# An antibody Fv against archaeal ribosomal protein eS6

The target is the archaeal small ribosomal subunit protein eS6: MSANSRSRCNMAEFKTIISDPKSRKAFNHALSESDSSALIGRSIGDEIDGIFVNLPGYRLQITGGSDGSGVPMRPGLPGGRRQRMLLSHSTGFRPQRPGQRKRKMVRGQDLGPEVSQLNLKIIEYGPKPVEELLGAEG

The starting binder is an antibody Fv: VH: QVQLVQSGAEVKKPGASVKVSCKAFGYTSTTYYIHWVRQAPGQGLEWVGWINMKNGNTNYAQKFQGRVTMTRDTSISTAYMELSRLRSDDTAVYYCARLPLGTANMDIWGQGTMVTVSS VL: DIQMTQSPSSVSASVGDRVTIACRASESVAIHLNWYQQRPGKAPQLLIYAAIILYSGVPSRFSGSGSGTDFTLTINSLQPEDFATYYCQQFDINSITFGGGTKLEIK

Backbone model:
Amino acid sequence: MSANSRSRCNMAEFKTIISDPKSRKAFNHALSESDSSALIGRSIGDEIDGIFVNLPGYRLQITGGSDGSGVPMRPGLPGGRRQRMLLSHSTGFRPQRPGQRKRKMVRGQDLGPEVSQLNLKIIEYGPKPVEELLGAEG
Amino acid sequence: QVQLVQSGAEVKKPGASVKVSCKAFGYTSTTYYIHWVRQAPGQGLEWVGWINMKNGNTNYAQKFQGRVTMTRDTSISTAYMELSRLRSDDTAVYYCARLPLGTANMDIWGQGTMVTVSS
Amino acid sequence: DIQMTQSPSSVSASVGDRVTIACRASESVAIHLNWYQQRPGKAPQLLIYAAIILYSGVPSRFSGSGSGTDFTLTINSLQPEDFATYYCQQFDINSITFGGGTKLEIK
Repeated sequence: MSANSRSRCNMAEFKTIISDPKSRKAFNHALSESDSSALIGRSIGDEIDGIFVNLPGYRLQITGGSDGSGVPMRPGLPGGRRQRMLLSHSTGFRPQRPGQRKRKMVRGQDLGPEVSQLNLKIIEYGPKPVEELLGAEG
Repeated sequence: QVQLVQSGAEVKKPGASVKVSCKAFGYTSTTYYIHWVRQAPGQGLEWVGWINMKNGNTNYAQKFQGRVTMTRDTSISTAYMELSRLRSDDTAVYYCARLPLGTANMDIWGQGTMVTVSS
Repeated sequence: DIQMTQSPSSVSASVGDRVTIACRASESVAIHLNWYQQRPGKAPQLLIYAAIILYSGVPSRFSGSGSGTDFTLTINSLQPEDFATYYCQQFDINSITFGGGTKLEIK
């Protein structure tokens, strides 16, 4: 019982949003548990192999993400855990007065199993067009 | 230049345990898995399991569940595989291999460690 | 577990020949298929990943094709250094399996 529960709690399943700068389009692609698990430990700014998002030969950059409660990942924040931070003007906070700061929940830049949405940007293109690979069922 | 160096050959009796080490040189990050793959004499490759060097999580092939334990010491960039209750059919070369996080291929392999199990 | 079946188990060919090696998965692995070369007494070395992408430094005479369940490794213009055993490997981080290998012998 506890082993099954622990395994399920540690399994990741990322929904990715893939930005294509050439076409100015975004694509949704849900990763399998296996593909998501292979990315655990990477951080915002890191490059990943496109095979995990069905884009063989591509390279993509992690630009951001959020957990299941919508808490965003913050670049430059070490680790993968939630914490409250005092923010001025970024990460979901718009000050009402100059210099105003507010405590907001953010998550570190490292991918953990709690992440649910992952934002990616294509930085190197492979031999087949994105629309063929992500829009086609084969 | 990245290199994986494994501990030396082991000769064990049935029922004993063996612990093989795999030390990484030339790379200080922990953003990779260490996979363990074995090859019995004259036979093919068989996956044993992996350890995630960044967080310490493990996953073992079903065949080895309950007999294998994989650990790591990130301060010395070393992964370990311990196989218990050895039997003669565990005789094999045991390889460690690196799989960088965010990739799907084992790009760097250790030289292998021969483990012989005989009475 | 996904079973990986390679054929043939061995093949003899001459320098300059074109050789193909087949790998079949018991269920779809999409494009998560790697090829390795293993010389006698040495650790395996990666040749091809994602079914079709040559790993850095691998000569262009090697190529891969296929998706789903049926894959091939092709060596165009066989060279003496290609004498080795070749393994396919499906990649699911939770369950990795290798094919049985194909031994390539140079006449």

Binder residues carry the prefix H: or L: for the heavy or light chain, and target residues carry none. Numbering runs sequentially along each chain. All structures and outcomes here are computed, and none rests on a measured affinity.

The site runs from a helix bearing Ser34, Asp35 and Ala38, through a loop at Gly41 and Arg42, into an acidic strand ending at Asp49. Ile51, Phe52 and Pro56 add a nonpolar patch. Each variant is made from the best design so far, the current lead, and compared with it.

## 1. L:Ile53Lys

The L:Ile53Lys variant is predicted to lose affinity for the target. In the starting design, this CDR-L2 isoleucine rests against Gly57, at the edge of the nonpolar patch. With lysine, the Fv has no reliable placement on the target, perhaps because a charged group is costly to shield from water here. The starting design remains the current lead.

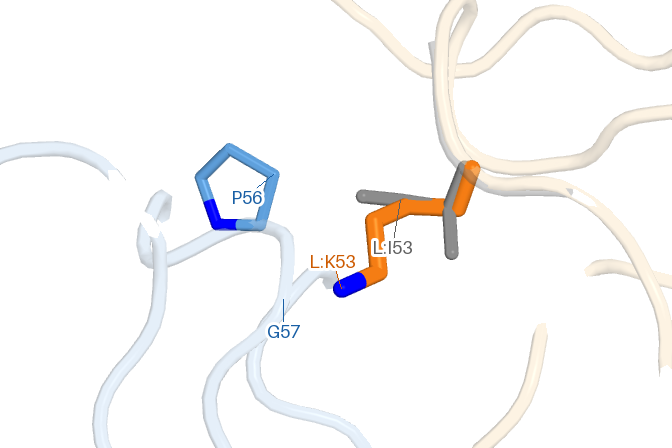
L:Ile53Lys is overlaid on the earlier pose, with the old side chain in gray, the new one in orange, and target Pro56 and Gly57 in blue. Dashes in these pictures mark polar contacts in a single prediction; a bond that most other predictions lack is treated as absent in the text.

## 2. L:Ala50Tyr

Set against the current lead, L:Ala50Tyr is computed to be worse. The alanine, also in CDR-L2, lays its methyl group against Ile51. The variant yields no dependable binding geometry, which suggests that a phenol ring is too large for this close approach. Alanine stays.

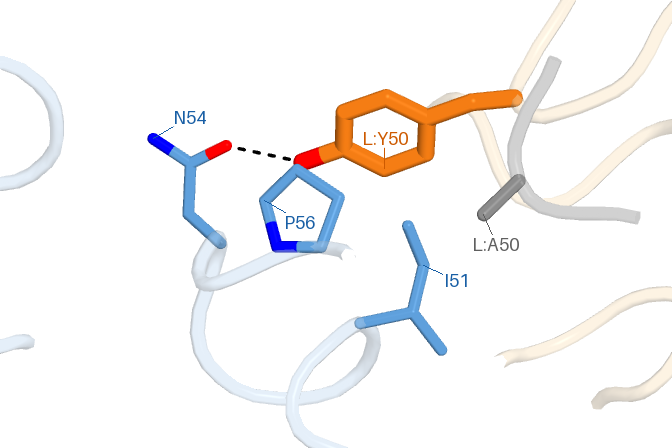
L:Ala50Tyr is shown with target Ile51, Asn54 and Pro56.

## 3. H:Thr103Ile

Of the current lead and the H:Thr103Ile variant, the better predicted binder is the current lead. This CDR-H3 threonine only grazes Asp49 and Phe52, yet the modelled complex becomes uncertain with isoleucine. Such faint contacts do not explain the loss, and the mutation is dropped.

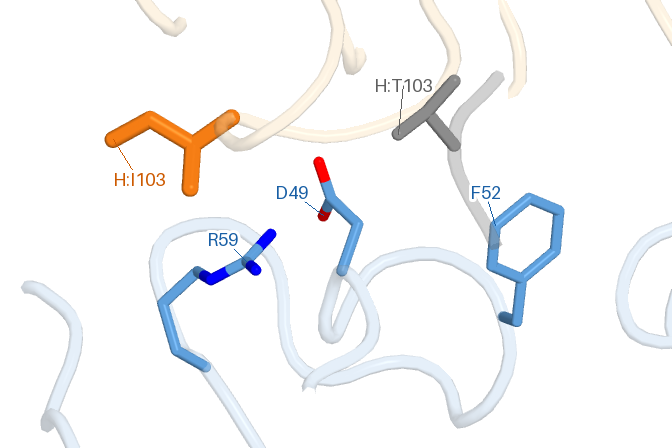
H:Thr103Ile is overlaid on the earlier pose beside target Asp49, Phe52 and Arg59.

## 4. H:Leu101Trp

For H:Leu101Trp, the predicted effect on binding is unfavorable. The CDR-H3 leucine lies against Arg42. Tryptophan can stack on arginine in other settings, but here no trustworthy arrangement emerges, possibly because the rigid indole needs more room. Leucine is kept.

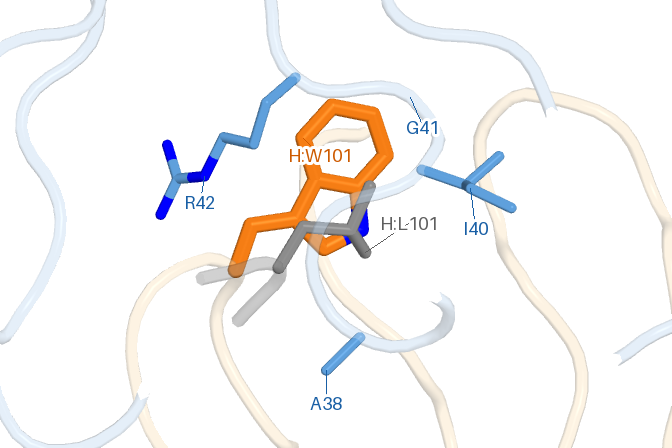
H:Leu101Trp is shown with target Ala38, Ile40, Gly41 and Arg42.

## 5. L:Ile93Tyr

The L:Ile93Tyr variant is expected to bind more weakly than the current lead. The isoleucine, in CDR-L3, brushes Ser37 and Ala38 on the target helix. With tyrosine the position of the Fv is in doubt, so the helix face may offer too little space for a long aromatic side chain. The current lead stands.

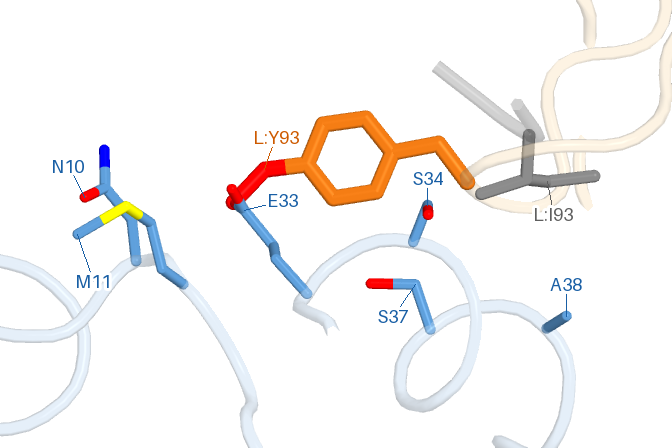
L:Ile93Tyr is shown with target residues including Glu33, Ser34, Ser37 and Ala38.

## 6. H:Gly102Ser

Compared with the current lead, H:Gly102Ser is modelled as worse. This CDR-H3 glycine makes a backbone-to-backbone hydrogen bond with Asp49 in the target strand, whereas the serine variant finds no convincing fit. Such a bond brings two main chains close together, and a side chain plausibly crowds the approach or disfavors the loop shape it requires. Glycine is retained.

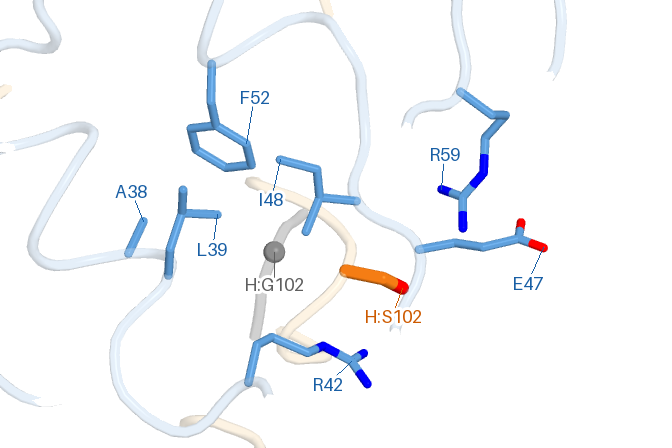
H:Gly102Ser is overlaid on the earlier pose among target residues including Leu39, Arg42, Ile48 and Phe52.

## 7. H:Lys54Thr

Between the current lead and H:Lys54Thr, the prediction favors the current lead. The CDR-H2 lysine donates a hydrogen bond to the backbone of Gly41 and forms a salt bridge with Asp110. Threonine is probably too short to reach either, and the variant has no well-defined complex. It is not carried forward.

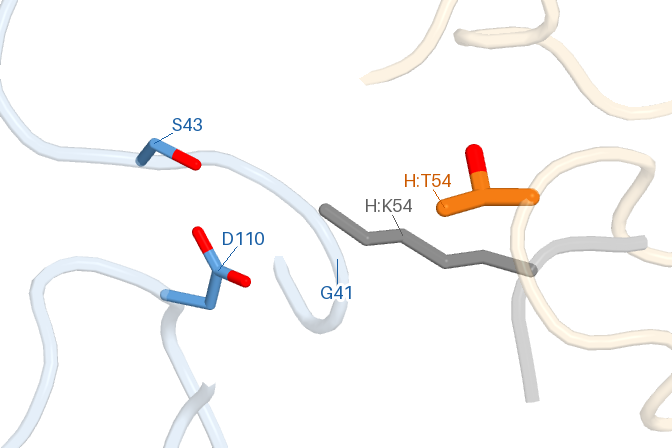
H:Lys54Thr is shown with target Gly41, Ser43 and Asp110.

## 8. H:Thr31Asp

For H:Thr31Asp, the computed verdict on binding is strongly favorable. The CDR-H1 threonine has no consistent partner on the target, while aspartate forms a salt bridge with Arg42. The large gain probably comes from giving an idle position a charge that complements its neighbor across the interface. Elsewhere, L:Phe91 loses its contact with Phe52. The variant becomes the current lead.

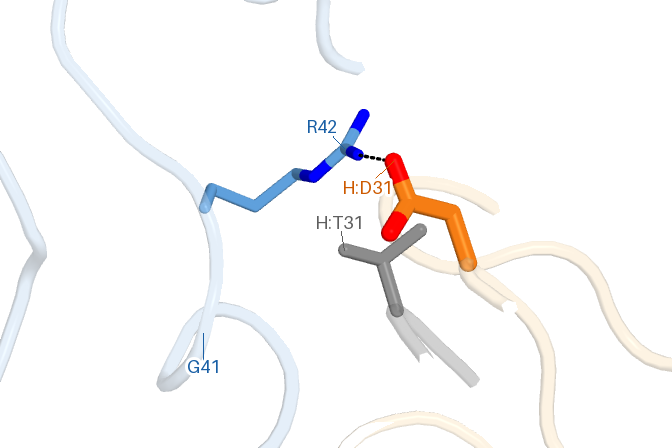
H:Thr31Asp is shown with target Gly41 and Arg42.

## 9. H:Gly102Tyr

The H:Gly102Tyr variant is predicted to lose a great deal of affinity. The current lead still pairs the glycine backbone with that of Asp49, but with tyrosine the Fv can no longer be placed with any assurance. Since both a small and a large replacement fare badly, the position seems to need the compactness or backbone freedom of glycine, which stays.

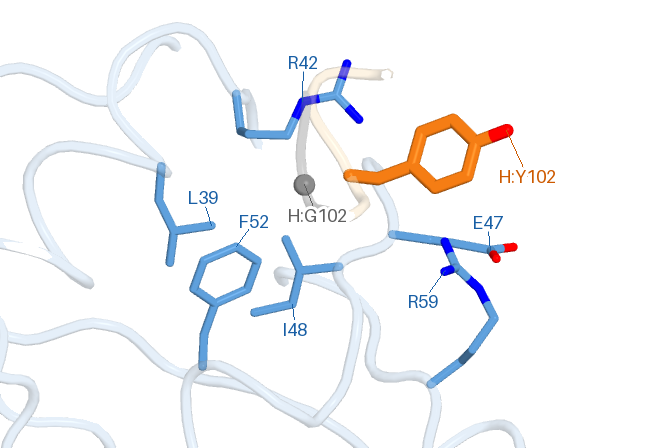
H:Gly102Tyr is overlaid on the earlier pose among target residues including Arg42, Glu47, Ile48 and Phe52.

## 10. H:Lys54Thr with H:Asp31 present

Against the current lead, which now carries H:Asp31, H:Lys54Thr is computed to be worse. In this background the lysine's one steady contact is its hydrogen bond to the Gly41 backbone. Threonine makes no lasting contact at all, which supports the idea that it lacks the reach. Lysine is again kept.

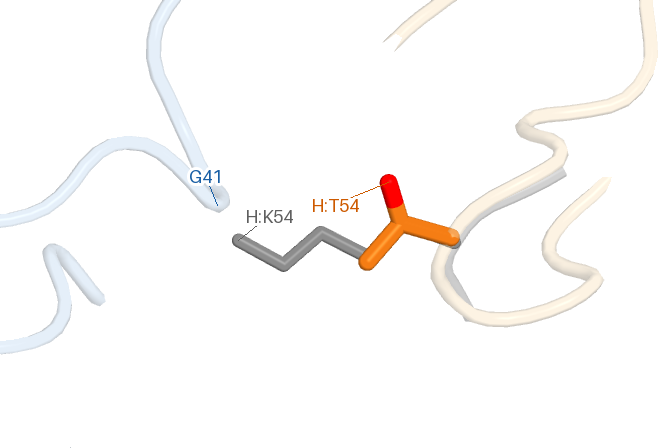
H:Lys54Thr is shown with target Gly41.

## 11. L:Ile31Leu

Of the current lead and the L:Ile31Leu variant, the better predicted binder is the variant. The CDR-L1 isoleucine touches Ile51, Asn54 and Pro56, and leucine keeps only Pro56. Meanwhile L:His32 settles against Asp35, L:Phe91 gains contacts with Ala38 and Phe52, and H:Ala104 loses one with Ile51.

The leucine's own contacts do not account for the gain. Moving the side-chain branch one carbon away from the backbone may let neighboring residues seat better. The variant becomes the current lead.

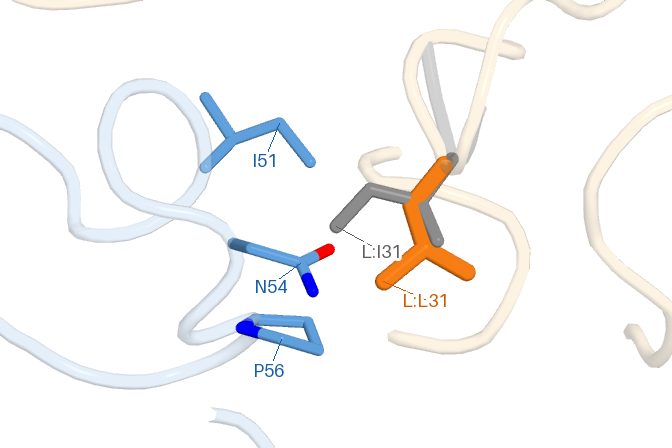
L:Ile31Leu is shown with target Ile51, Asn54 and Pro56.

## 12. H:Thr103Asp

For H:Thr103Asp, the predicted effect on binding is about neutral. Where threonine skims Asp49 and Phe52, aspartate forms a salt bridge with Arg59 but also sits near the negative charge of Asp49. In addition, L:Leu31 picks up a contact with Ile51. Attraction and repulsion may roughly cancel, and the current lead keeps its threonine.

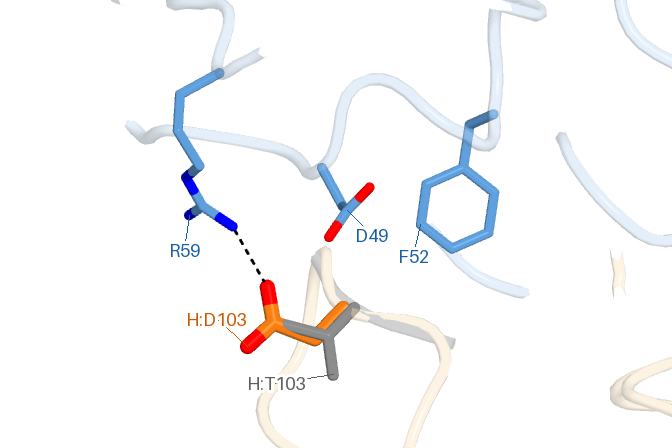
H:Thr103Asp is shown with target Asp49, Phe52 and Arg59.

## 13. H:Lys54Leu

The H:Lys54Leu variant is expected to keep roughly the affinity of the current lead. Leucine trades the hydrogen bond to Gly41 for packing against the same residue, and H:Asp31 is no longer close to the like-charged Asp46. Taken with the threonine results, this suggests that reaching Gly41 matters more than carrying a positive charge, although the backgrounds differ. With no clear gain, lysine stays.

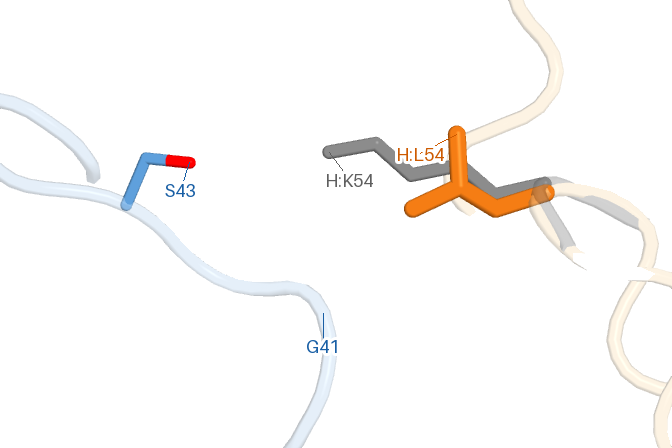
H:Lys54Leu is shown with target Gly41 and Ser43.

## 14. L:Ala30Lys

Relative to the current lead, L:Ala30Lys is modelled as better. The CDR-L1 alanine does not engage the target in any sustained way, whereas lysine extends to form a salt bridge with Asp35 on the helix. The new charge pair is the likely source of the gain, which comes even though L:Phe91 again loses Phe52. The mutation is carried forward.

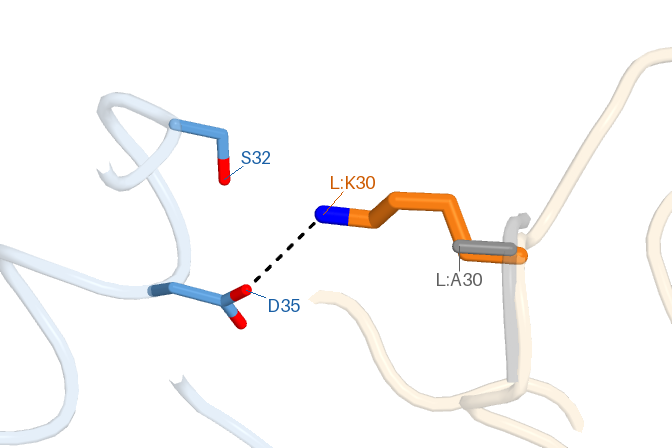
L:Ala30Lys is shown with target Ser32 and Asp35.

## The resulting design and the target's preferences

The best design carries H:Thr31Asp + L:Ile31Leu + L:Ala30Lys. It is predicted to bind far better than the starting Fv, and its interface is modelled with confidence.

Its sequence is: VH: QVQLVQSGAEVKKPGASVKVSCKAFGYTSTDYYIHWVRQAPGQGLEWVGWINMKNGNTNYAQKFQGRVTMTRDTSISTAYMELSRLRSDDTAVYYCARLPLGTANMDIWGQGTMVTVSS VL: DIQMTQSPSSVSASVGDRVTIACRASESVKLHLNWYQQRPGKAPQLLIYAAIILYSGVPSRFSGSGSGTDFTLTINSLQPEDFATYYCQQFDINSITFGGGTKLEIK

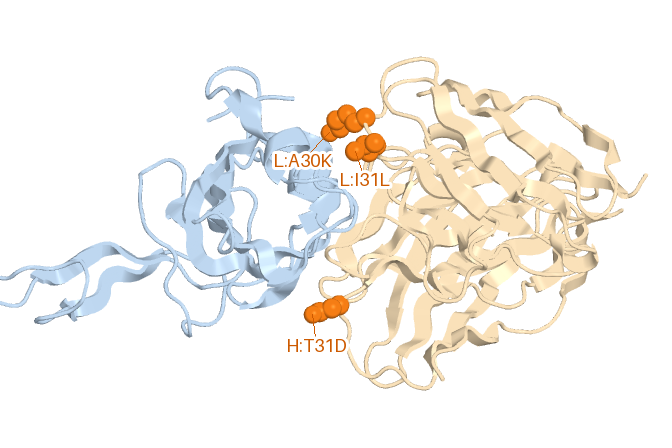
The whole final complex shows the target in pale blue and the binder in pale orange, with side chains that differ from the start as orange spheres.

The predictions favor complementary charges at otherwise idle positions: aspartate at H:31 facing Arg42, and lysine at L:30 facing Asp35. A salt bridge does not guarantee a gain, since aspartate at H:103, between Arg59 and Asp49, brings none.

In the heavy chain, they favor glycine at H:102 for the backbone bond to Asp49, leucine at H:101 against Gly41 and Arg42, and a side chain at H:54 long enough to reach Gly41, whether lysine or leucine. In the light chain, they favor modest aliphatic groups: L:Leu31, L:Ala50 and L:Ile53 around Pro56, and L:Ile93 on the helix. Hydrogen bonds from H:Tyr33, L:His32 and L:Asn94, and packing by H:Ala104, L:Ile52 and L:Phe91, complete the modelled interface, though no variant tests them.

The predictions disfavor large aromatic rings at H:101, L:50 and L:93, lysine at L:53, isoleucine at H:103, threonine at H:54, and either replacement tried for H:Gly102.